Biochemist: The target is glutathione peroxidase from Agaricomycetes, possibly a single domain of it: MQSSSASSSYTTHYQLRLMAVKDLAESTINDNTIAFFSKSWCPYCKAAKALFKEKYPDTQIKIVELDETEGGDDLQSYLADKTGQRSVPNVFINKKHVGGNDKIQALQKQGELIKLINPKA

The starting binder is a nanobody, numbered sequentially rather than by an antibody scheme: QVQLQESGGGLVQAGGSLRLSCAASGITSDIYVLAWYRQTPGKQRERIAIIFVDGSTKYVDSVKGRFTISRDDAKNTMYLQMNSLIPEDTAVYYCNLDELLDGEVYDFWGRGTQVTVSS

Folding the sequences together gives this model.
């Protein structure tokens, strides 16, 4: 009984939740120099955050803690569909998908991370 | 592939208690984090409790003092003891495992178990 009758109402609520997830993801990416999708306890997330705090302390960063955000799992799915990466940390710089901690650390070591953050530099 | 199965849900009167279990199989890393999430119809899923490898825990305010998360690594099982239940605790409860492997965190989810608290 509930499966067929509830499907249209459930679909509407599901679509509204997906719109909210998309809006949060896109506003975070578009409105901030660094968009950082994270889990609050994750050591790889903590390492990348520490790098940004030490080397780029004046750069605007927005951190979304997926484990503490309602619908964070749907947001992870949205990011995976958008980028091919479900794992955290999941980092965007100036609207471009960069990747996780190993990518961020490598770019810093190569002197390339500053170029993504400040393309006029 | 990690598989998670919740059990122990059901109907309970307000003020009552339930214990949820989550059995895990296929874990390939020694380092993983376990959590309980819940979801009410029309709302997004929220984390309510998390337990780390060292046994430390965190809870959302709405369940602090009433719910206790625990883990038995020998059995690959996580538990949620739910006391002093109120109708607002009515939800589908999901087991979550985050596996730390090769410099990345991979999340796994159970199918959920319904908890219904009647007044």
């Amino acid at each position: 009984m509930q499966s067929s009758s509830a499907s249209s109402s459930y679909t509407t609520h599901y679509q509204l939740r997906l719109m909210a997830v998309k809006d949060l993801a896109e506003s975070t990416i578009n409105d901030n120099t660094i968009a950082f999708f994270s889990k609050s306890w994750c050591p790889y997330c903590k390492a990348a955050k520490a790098l940004f705090k030490e080397k780029y302390p004046d750069t605007q960063i927005k951190i979304v803690e997926l484990d503490e955000t309602e619908g964070g799992d749907d947001l992870q799915s949205y990011l995976a569909d958008k980028t091919g990466q479900r794992s955290v940390p999941n980092v965007f710089i100036n609207k471009k998908h960069v990747g996780g901690n190993d990518k961020i650390q490598a770019l810093q070591k190569q002197g390339e991370l500053i170029k993504l953050i400040n393309p006029k530099a | 592939q990690v598989q998670l199965q919740e059990s122990g849900g059901g109907l309970v009167q307000a003020g009552g208690s339930l214990r949820l279990s989550c059995a895990a199989s296929g874990i390939t890393s020694d380092i993983y984090v376990l959590a309980w999430y819940r979801q009410t119809p029309g709302k997004q899923r929220e984390r309510i409790a998390i337990i780390f490898v060292d046994g430390s825990t965190k809870y959302v305010d709405s369940v602090k003092g009433r719910f206790t998360i625990s883990r038995d690594d020998a059995k690959n099982t996580m538990y949620l003891q739910m006391n002093s239940l109120i109708p607002e605790d009515t939800a589908v409860y999901y087991c979550n495992l985050d596996e730390l492997l090769d410099g990345e965190v991979y999340d796994f989810w159970g199918r959920g178990t319904q908890v219904t608290v009647s007044s």

Structural biologist: All structures and binding effects here are computational predictions, with no experimental measurements behind them.

Biochemist: What does Asp107Thr do, in the nanobody's CDR3?

Structural biologist: It ranks far lower than the starting design. Asp107 lies against the target's Arg86 and forms a salt bridge with it, whereas with threonine the complex cannot be modelled reliably. A short, neutral side chain probably offers that arginine too little in exchange. The starting sequence remains the working design.

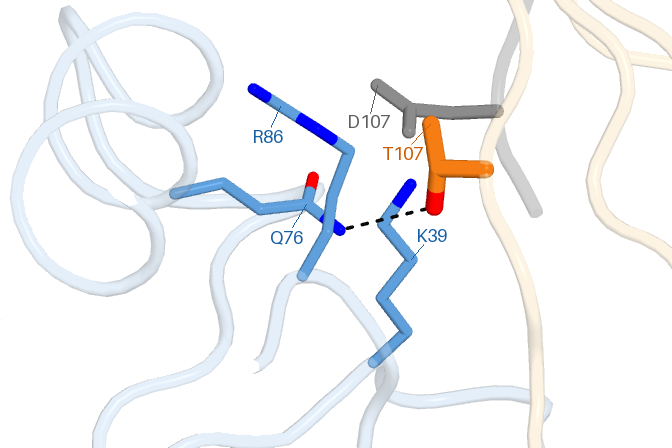
Asp107Thr is shown near the target's Lys39, Gln76 and Arg86, with the old side chain gray, the new one orange and target residues blue. Throughout, dashed lines are the polar contacts of just the one model drawn; the description keeps to bonds found in a majority of the models.

Biochemist: And Val33Ile, in CDR1?

Structural biologist: Predicted binding is essentially unchanged, so valine stays. Both side chains rest on the target's Trp41. Elsewhere, the binder's Val105 gains contact with the target's Tyr44 while its Ile50 loses Trp41, which may amount to an even trade.

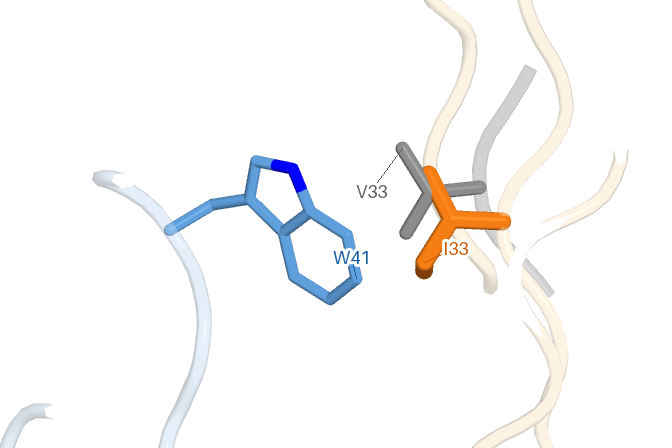
Val33Ile is shown beside the target's Trp41.

Biochemist: How does Glu104Asn fare in CDR3?

Structural biologist: It comes out ahead in the prediction and becomes the working design. Glutamate touches and hydrogen-bonds to the target's Ser87, while asparagine bonds to the target's Asp102 instead. An amide can donate a hydrogen bond to a carboxylate that glutamate would repel, which plausibly explains the gain. The binder's Glu46 also no longer sits close to the target's like-charged Glu70, though some packing on the target's Lys39 and Asp73 is lost.

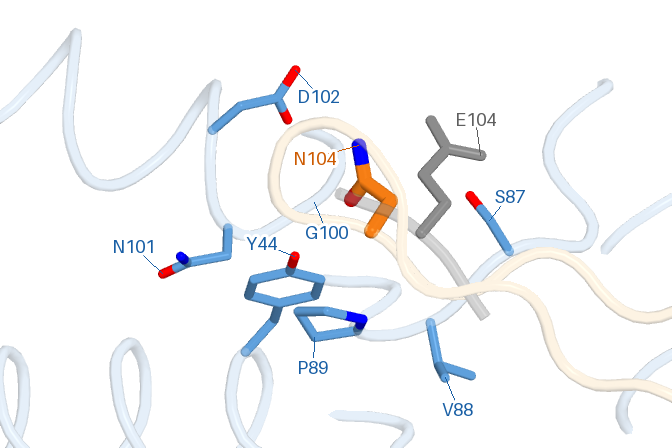
Glu104Asn is shown with target residues including Ser87, Asn101 and Asp102.

Biochemist: What about Leu100Phe, in the same loop?

Structural biologist: The calculation disfavors it, and we keep leucine. Both residues cover the target's Trp41, Pro43 and Tyr44, and the candidate even adds contacts elsewhere, so the contacts don't explain the drop. Perhaps a rigid, flat ring fits this hydrophobic patch less well than leucine does.

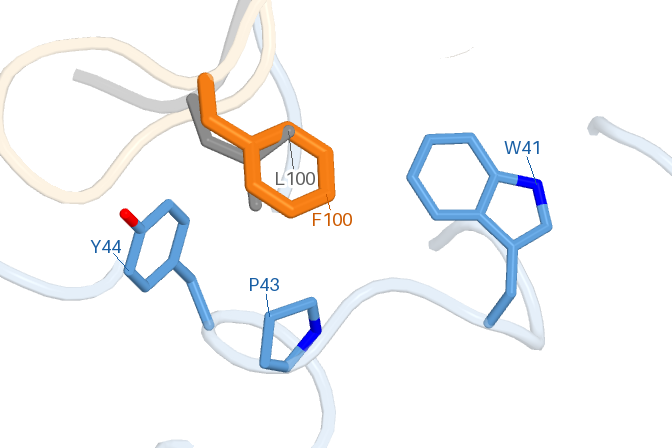
Leu100Phe is shown against the target's Trp41, Pro43 and Tyr44.

Biochemist: What happens with Asn104Thr?

Structural biologist: Predicted binding is reduced, so asparagine stays. Threonine leans on the target's Ser87 and gives up the bond to its Asp102. Next door, the binder's Val105 loses a backbone hydrogen bond to the target's Val88, and Tyr106 loses contact with Ser87. The framework gains some contacts, but Glu46 is again near the target's Glu70. I infer that this stretch of CDR3 is less well seated.

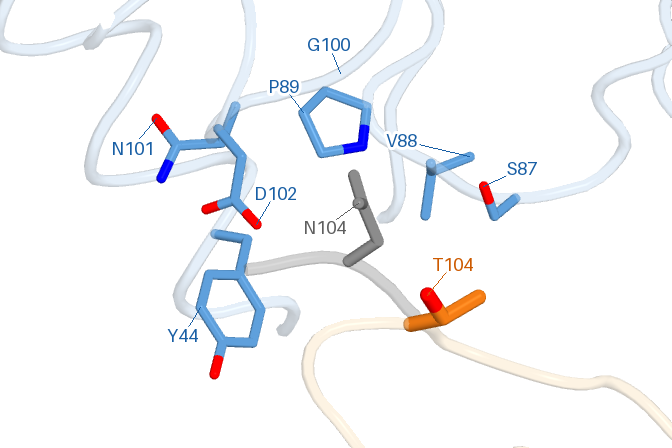
Asn104Thr is shown with target residues including Ser87, Val88 and Asp102.

Biochemist: And Asp107Asn?

Structural biologist: That ranks far below the working design and yields no trustworthy binding mode. Asparagine has nearly the shape of aspartate but cannot form the salt bridge with the target's Arg86. This suggests that a side chain of this size depends on its charge here. We keep aspartate.

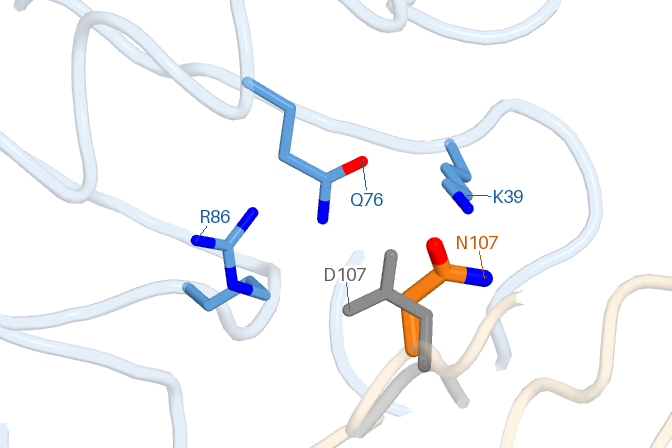
Asp107Asn is shown near the target's Lys39, Gln76 and Arg86.

Biochemist: How does Asn104Asp compare?

Structural biologist: It comes out behind and is dropped. Aspartate touches the target's Ser87 but makes no bond to its Asp102, and renewed contact between the binder's Trp109 and the target's Asp73 doesn't compensate. Since the shape hardly changes, the likely cause is replacing a hydrogen-bond donor with a negative charge near another acid.

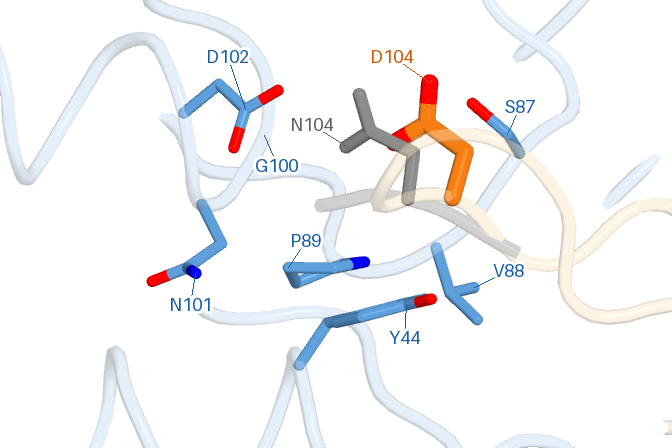
Asn104Asp is shown with target residues including Ser87, Asn101 and Asp102.

Biochemist: What does Gly103Ile do in CDR3?

Structural biologist: It is predicted to diminish binding sharply, so glycine stays. Glycine only grazes the target's Tyr44, Pro89, Asn101 and Asp102, and with isoleucine the nanobody has no dependable placement. A nonpolar side chain that branches beside the backbone may suit neither the loop nor these largely polar neighbors.

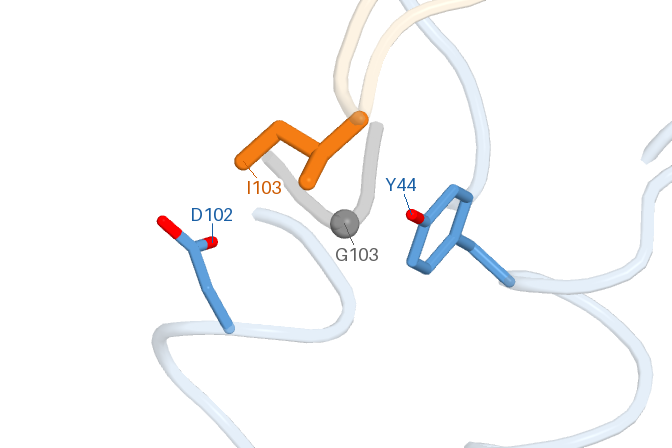
Gly103Ile is shown near the target's Tyr44 and Asp102.

Biochemist: And Asp102Gln, at the nanobody's own position 102?

Structural biologist: The calculation favors it, and it joins the working design. Old and new residues in this CDR3 position both make only glancing contact with the target's Tyr44 and Asp102. However, the binder's Asn104 gains a hydrogen bond to the backbone of the target's Asn101. Removing a negative charge near the target's aspartate may let the loop settle better.

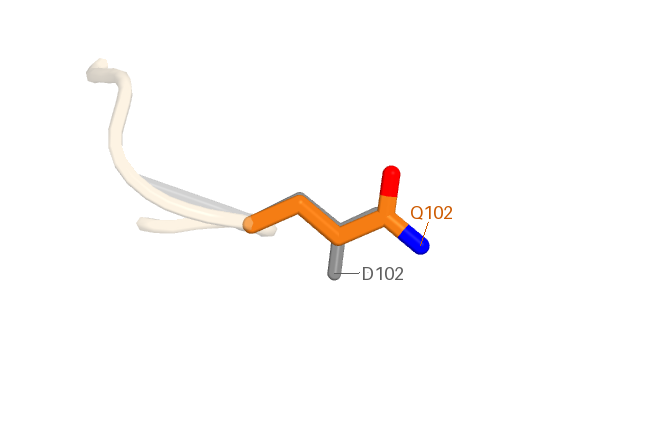
The binder's Asp102Gln is shown, with no target residue close enough to be drawn.

Biochemist: Where does Tyr106Ile, also in CDR3, land?

Structural biologist: It ranks lower, so we retain tyrosine. The ring lies against the target's Ser87, which isoleucine scarcely reaches, and the binder's Asn104 loses its bond to the backbone of the target's Asn101. The broad ring may help brace this part of the loop.

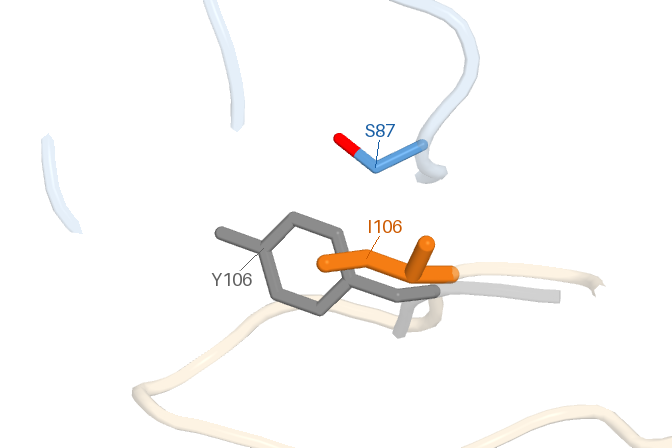
Tyr106Ile is shown beside the target's Ser87.

Biochemist: What about Leu101Thr?

Structural biologist: Predicted binding is reduced, and leucine stays. Either residue at this CDR3 position just brushes the target's Tyr44, so the contacts offer no explanation. An effect on the loop's own shape is possible.

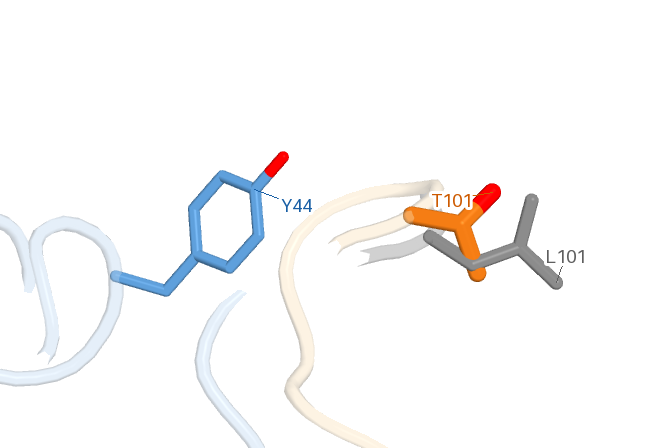
Leu101Thr is shown near the target's Tyr44.

Biochemist: And Leu100Ser?

Structural biologist: It falls far behind in the prediction and is set aside. Leucine spans the target's Trp41, Pro43 and Tyr44, while the serine candidate gives no credible complex. A small polar side chain presumably leaves those rings uncovered.

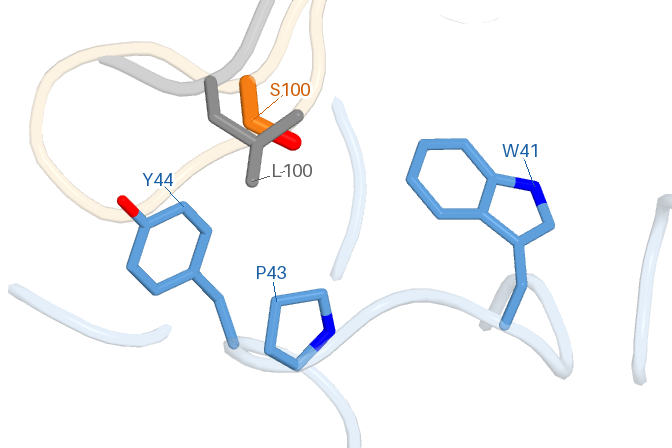
Leu100Ser is shown against the target's Trp41, Pro43 and Tyr44.

Biochemist: How does Asn104Met do?

Structural biologist: It is disfavored by the calculation, so asparagine stays. Methionine rests on the target's Ser87 and forfeits the hydrogen bonds to the target's Asn101 backbone and Asp102. Glutamate, threonine and aspartate also end up against Ser87, which suggests that touching this serine is worth less than the bonds asparagine makes.

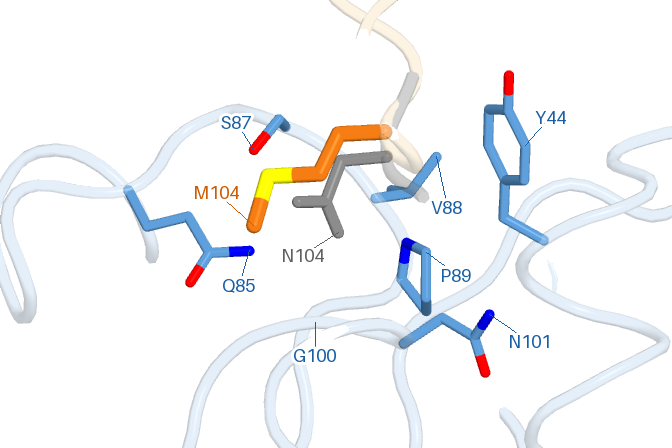
Asn104Met is shown with target residues including Ser87, Val88 and Asn101.

Biochemist: What comes of Ile31Lys, in CDR1?

Structural biologist: It is predicted to boost binding, and we carry it forward. Neither residue keeps a consistent contact with the target, so the interface doesn't account for the gain. Lysine generally suits a solvent-facing position better than isoleucine, but that is only a guess here.

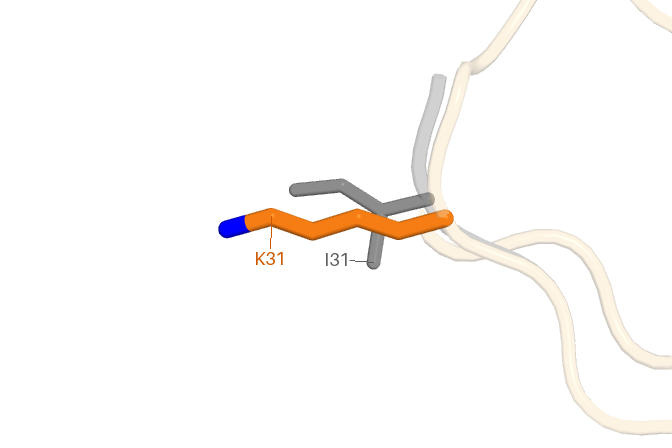
Ile31Lys is shown, with no target residue close enough to be drawn.

Biochemist: And Val105Pro, in CDR3?

Structural biologist: It ranks far lower, and valine stays. Valine nestles among the target's Trp41, Cys42, Tyr44 and Val88, and its backbone hydrogen-bonds to that of Val88. With proline, the prediction finds no convincing arrangement. Proline lacks a backbone NH and restricts the chain's geometry, so it probably disrupts both the pairing and the packing.

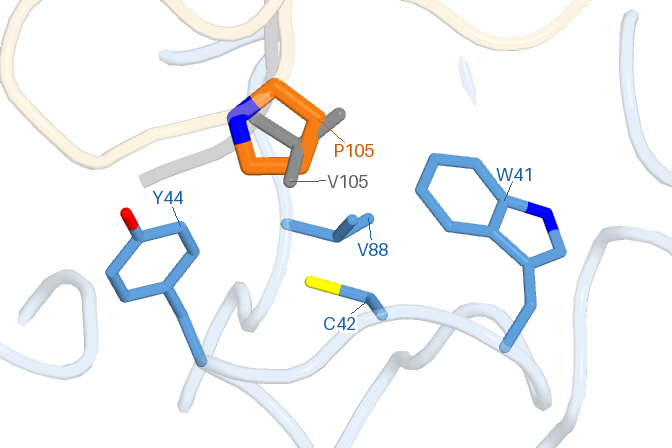
Val105Pro is shown among the target's Trp41, Cys42, Tyr44 and Val88.

Biochemist: What does Gly103Gln give?

Structural biologist: Predicted binding is improved, making this the working design. Where glycine hardly meets the surface, glutamine lies along the target's Tyr44, Asn101 and Asp102 and hydrogen-bonds to Asn101. There is evidently room for a side chain, and a flexible one with a polar tip seems to match the site.

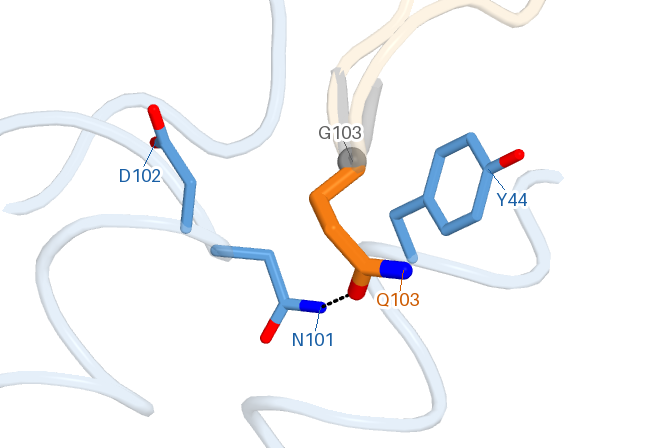
Gly103Gln is shown with the target's Tyr44, Asn101 and Asp102.

Biochemist: And Gln103Ile?

Structural biologist: That comes out far behind, so we keep glutamine. Isoleucine still touches the target's Tyr44 and Asp102 but loses Asn101, hydrogen bond included. The binder's Asp107 also stops packing against the target's Arg86 and gains a salt bridge to Lys39, while Ile50 picks up Trp41, hinting at a wider shift. Isoleucine also fares poorly against glycine, so its branched, nonpolar shape is probably a liability beyond the missing bond.

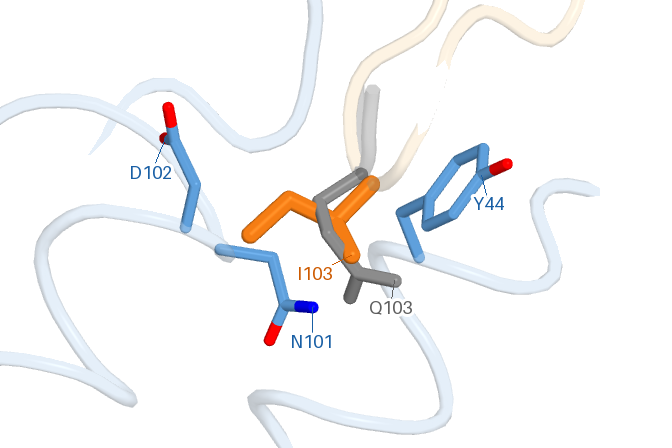
Gln103Ile is shown with the target's Tyr44, Asn101 and Asp102.

Biochemist: How does Asp107Tyr turn out?

Structural biologist: It ranks about level with the working design, which keeps aspartate. Tyrosine gives up the salt bridge but lies against the target's Arg86 and reaches its Gln76. Aromatic rings pair well with arginine, so this broader contact may replace the charge in a way threonine and asparagine cannot, although those candidates come from earlier working designs.

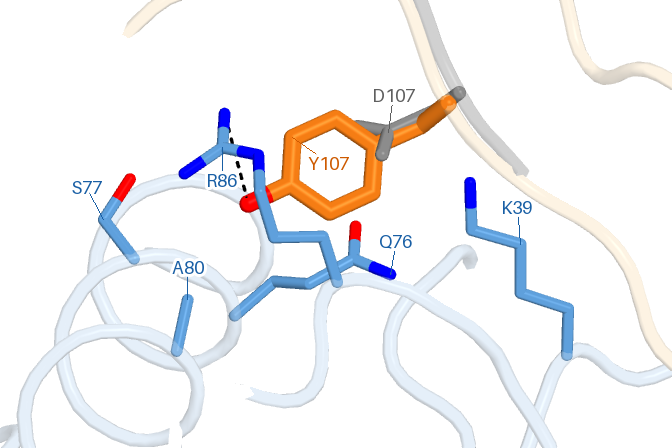
Asp107Tyr is shown with target residues including Lys39, Gln76 and Arg86.

Biochemist: What about Leu100Asp?

Structural biologist: The calculation strongly disfavors it, and leucine stays. No reliable complex emerges once aspartate replaces the side chain covering the target's Trp41, Pro43 and Tyr44. Burying a charge against those rings is likely costly, and, like serine, aspartate offers little hydrophobic surface.

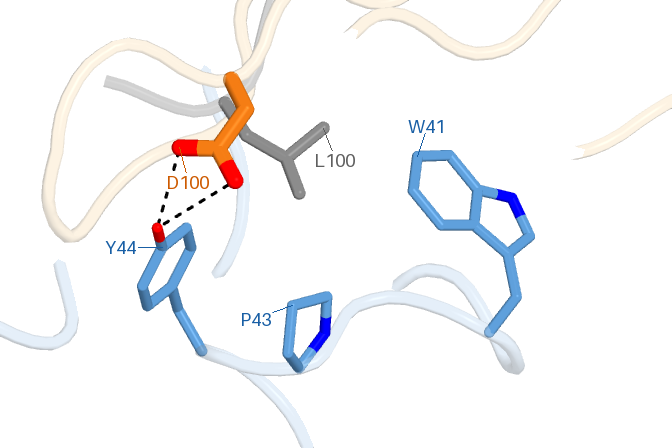
Leu100Asp is shown against the target's Trp41, Pro43 and Tyr44.

Biochemist: Which design is best overall?

Structural biologist: The one carrying Ile31Lys+Asp102Gln+Gly103Gln+Glu104Asn, which ranks far higher than the start and has a confidently predicted interface. Its sequence is: QVQLQESGGGLVQAGGSLRLSCAASGITSDKYVLAWYRQTPGKQRERIAIIFVDGSTKYVDSVKGRFTISRDDAKNTMYLQMNSLIPEDTAVYYCNLDELLQQNVYDFWGRGTQVTVSS

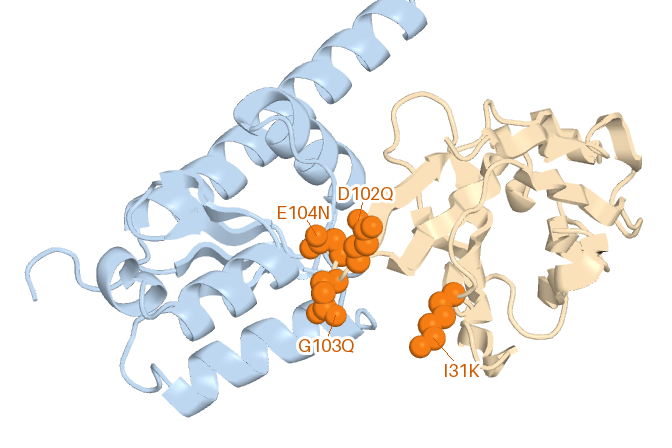
The whole final complex is shown with the target pale blue, the binder pale orange and the side chains that differ from the start as orange spheres.

Biochemist: So what does this target want from a binder?

Structural biologist: The predictions favor a hydrophobic center on the target's Trp41, Pro43 and Tyr44, covered by the binder's Leu100 and Val105, with Val105 also pairing with the backbone of the target's Val88. The binder's Val33, where isoleucine does about as well, and Phe52 add cover on Trp41.

Around the target's Asn101 and Asp102, they favor neutral amides: glutamine at binder positions 102 and 103 and asparagine at 104, the latter two making direct hydrogen bonds. Tyrosine at 106 suits the target's Ser87, and Arg86 accepts either aspartate or tyrosine at 107. Leucine at 101 and lysine at 31 are preferred for unclear reasons. In the model, the binder's Arg45, Arg47 and Asp98 form salt bridges with the target's Asp73, Asp67 and Lys39 respectively, though no candidate tests them.

The calculations argue most strongly against serine or aspartate at binder position 100, isoleucine at 103, proline at 105, and threonine or asparagine at 107. They also disfavor phenylalanine at 100, and acidic side chains at 102 and 104, near the target's own aspartate.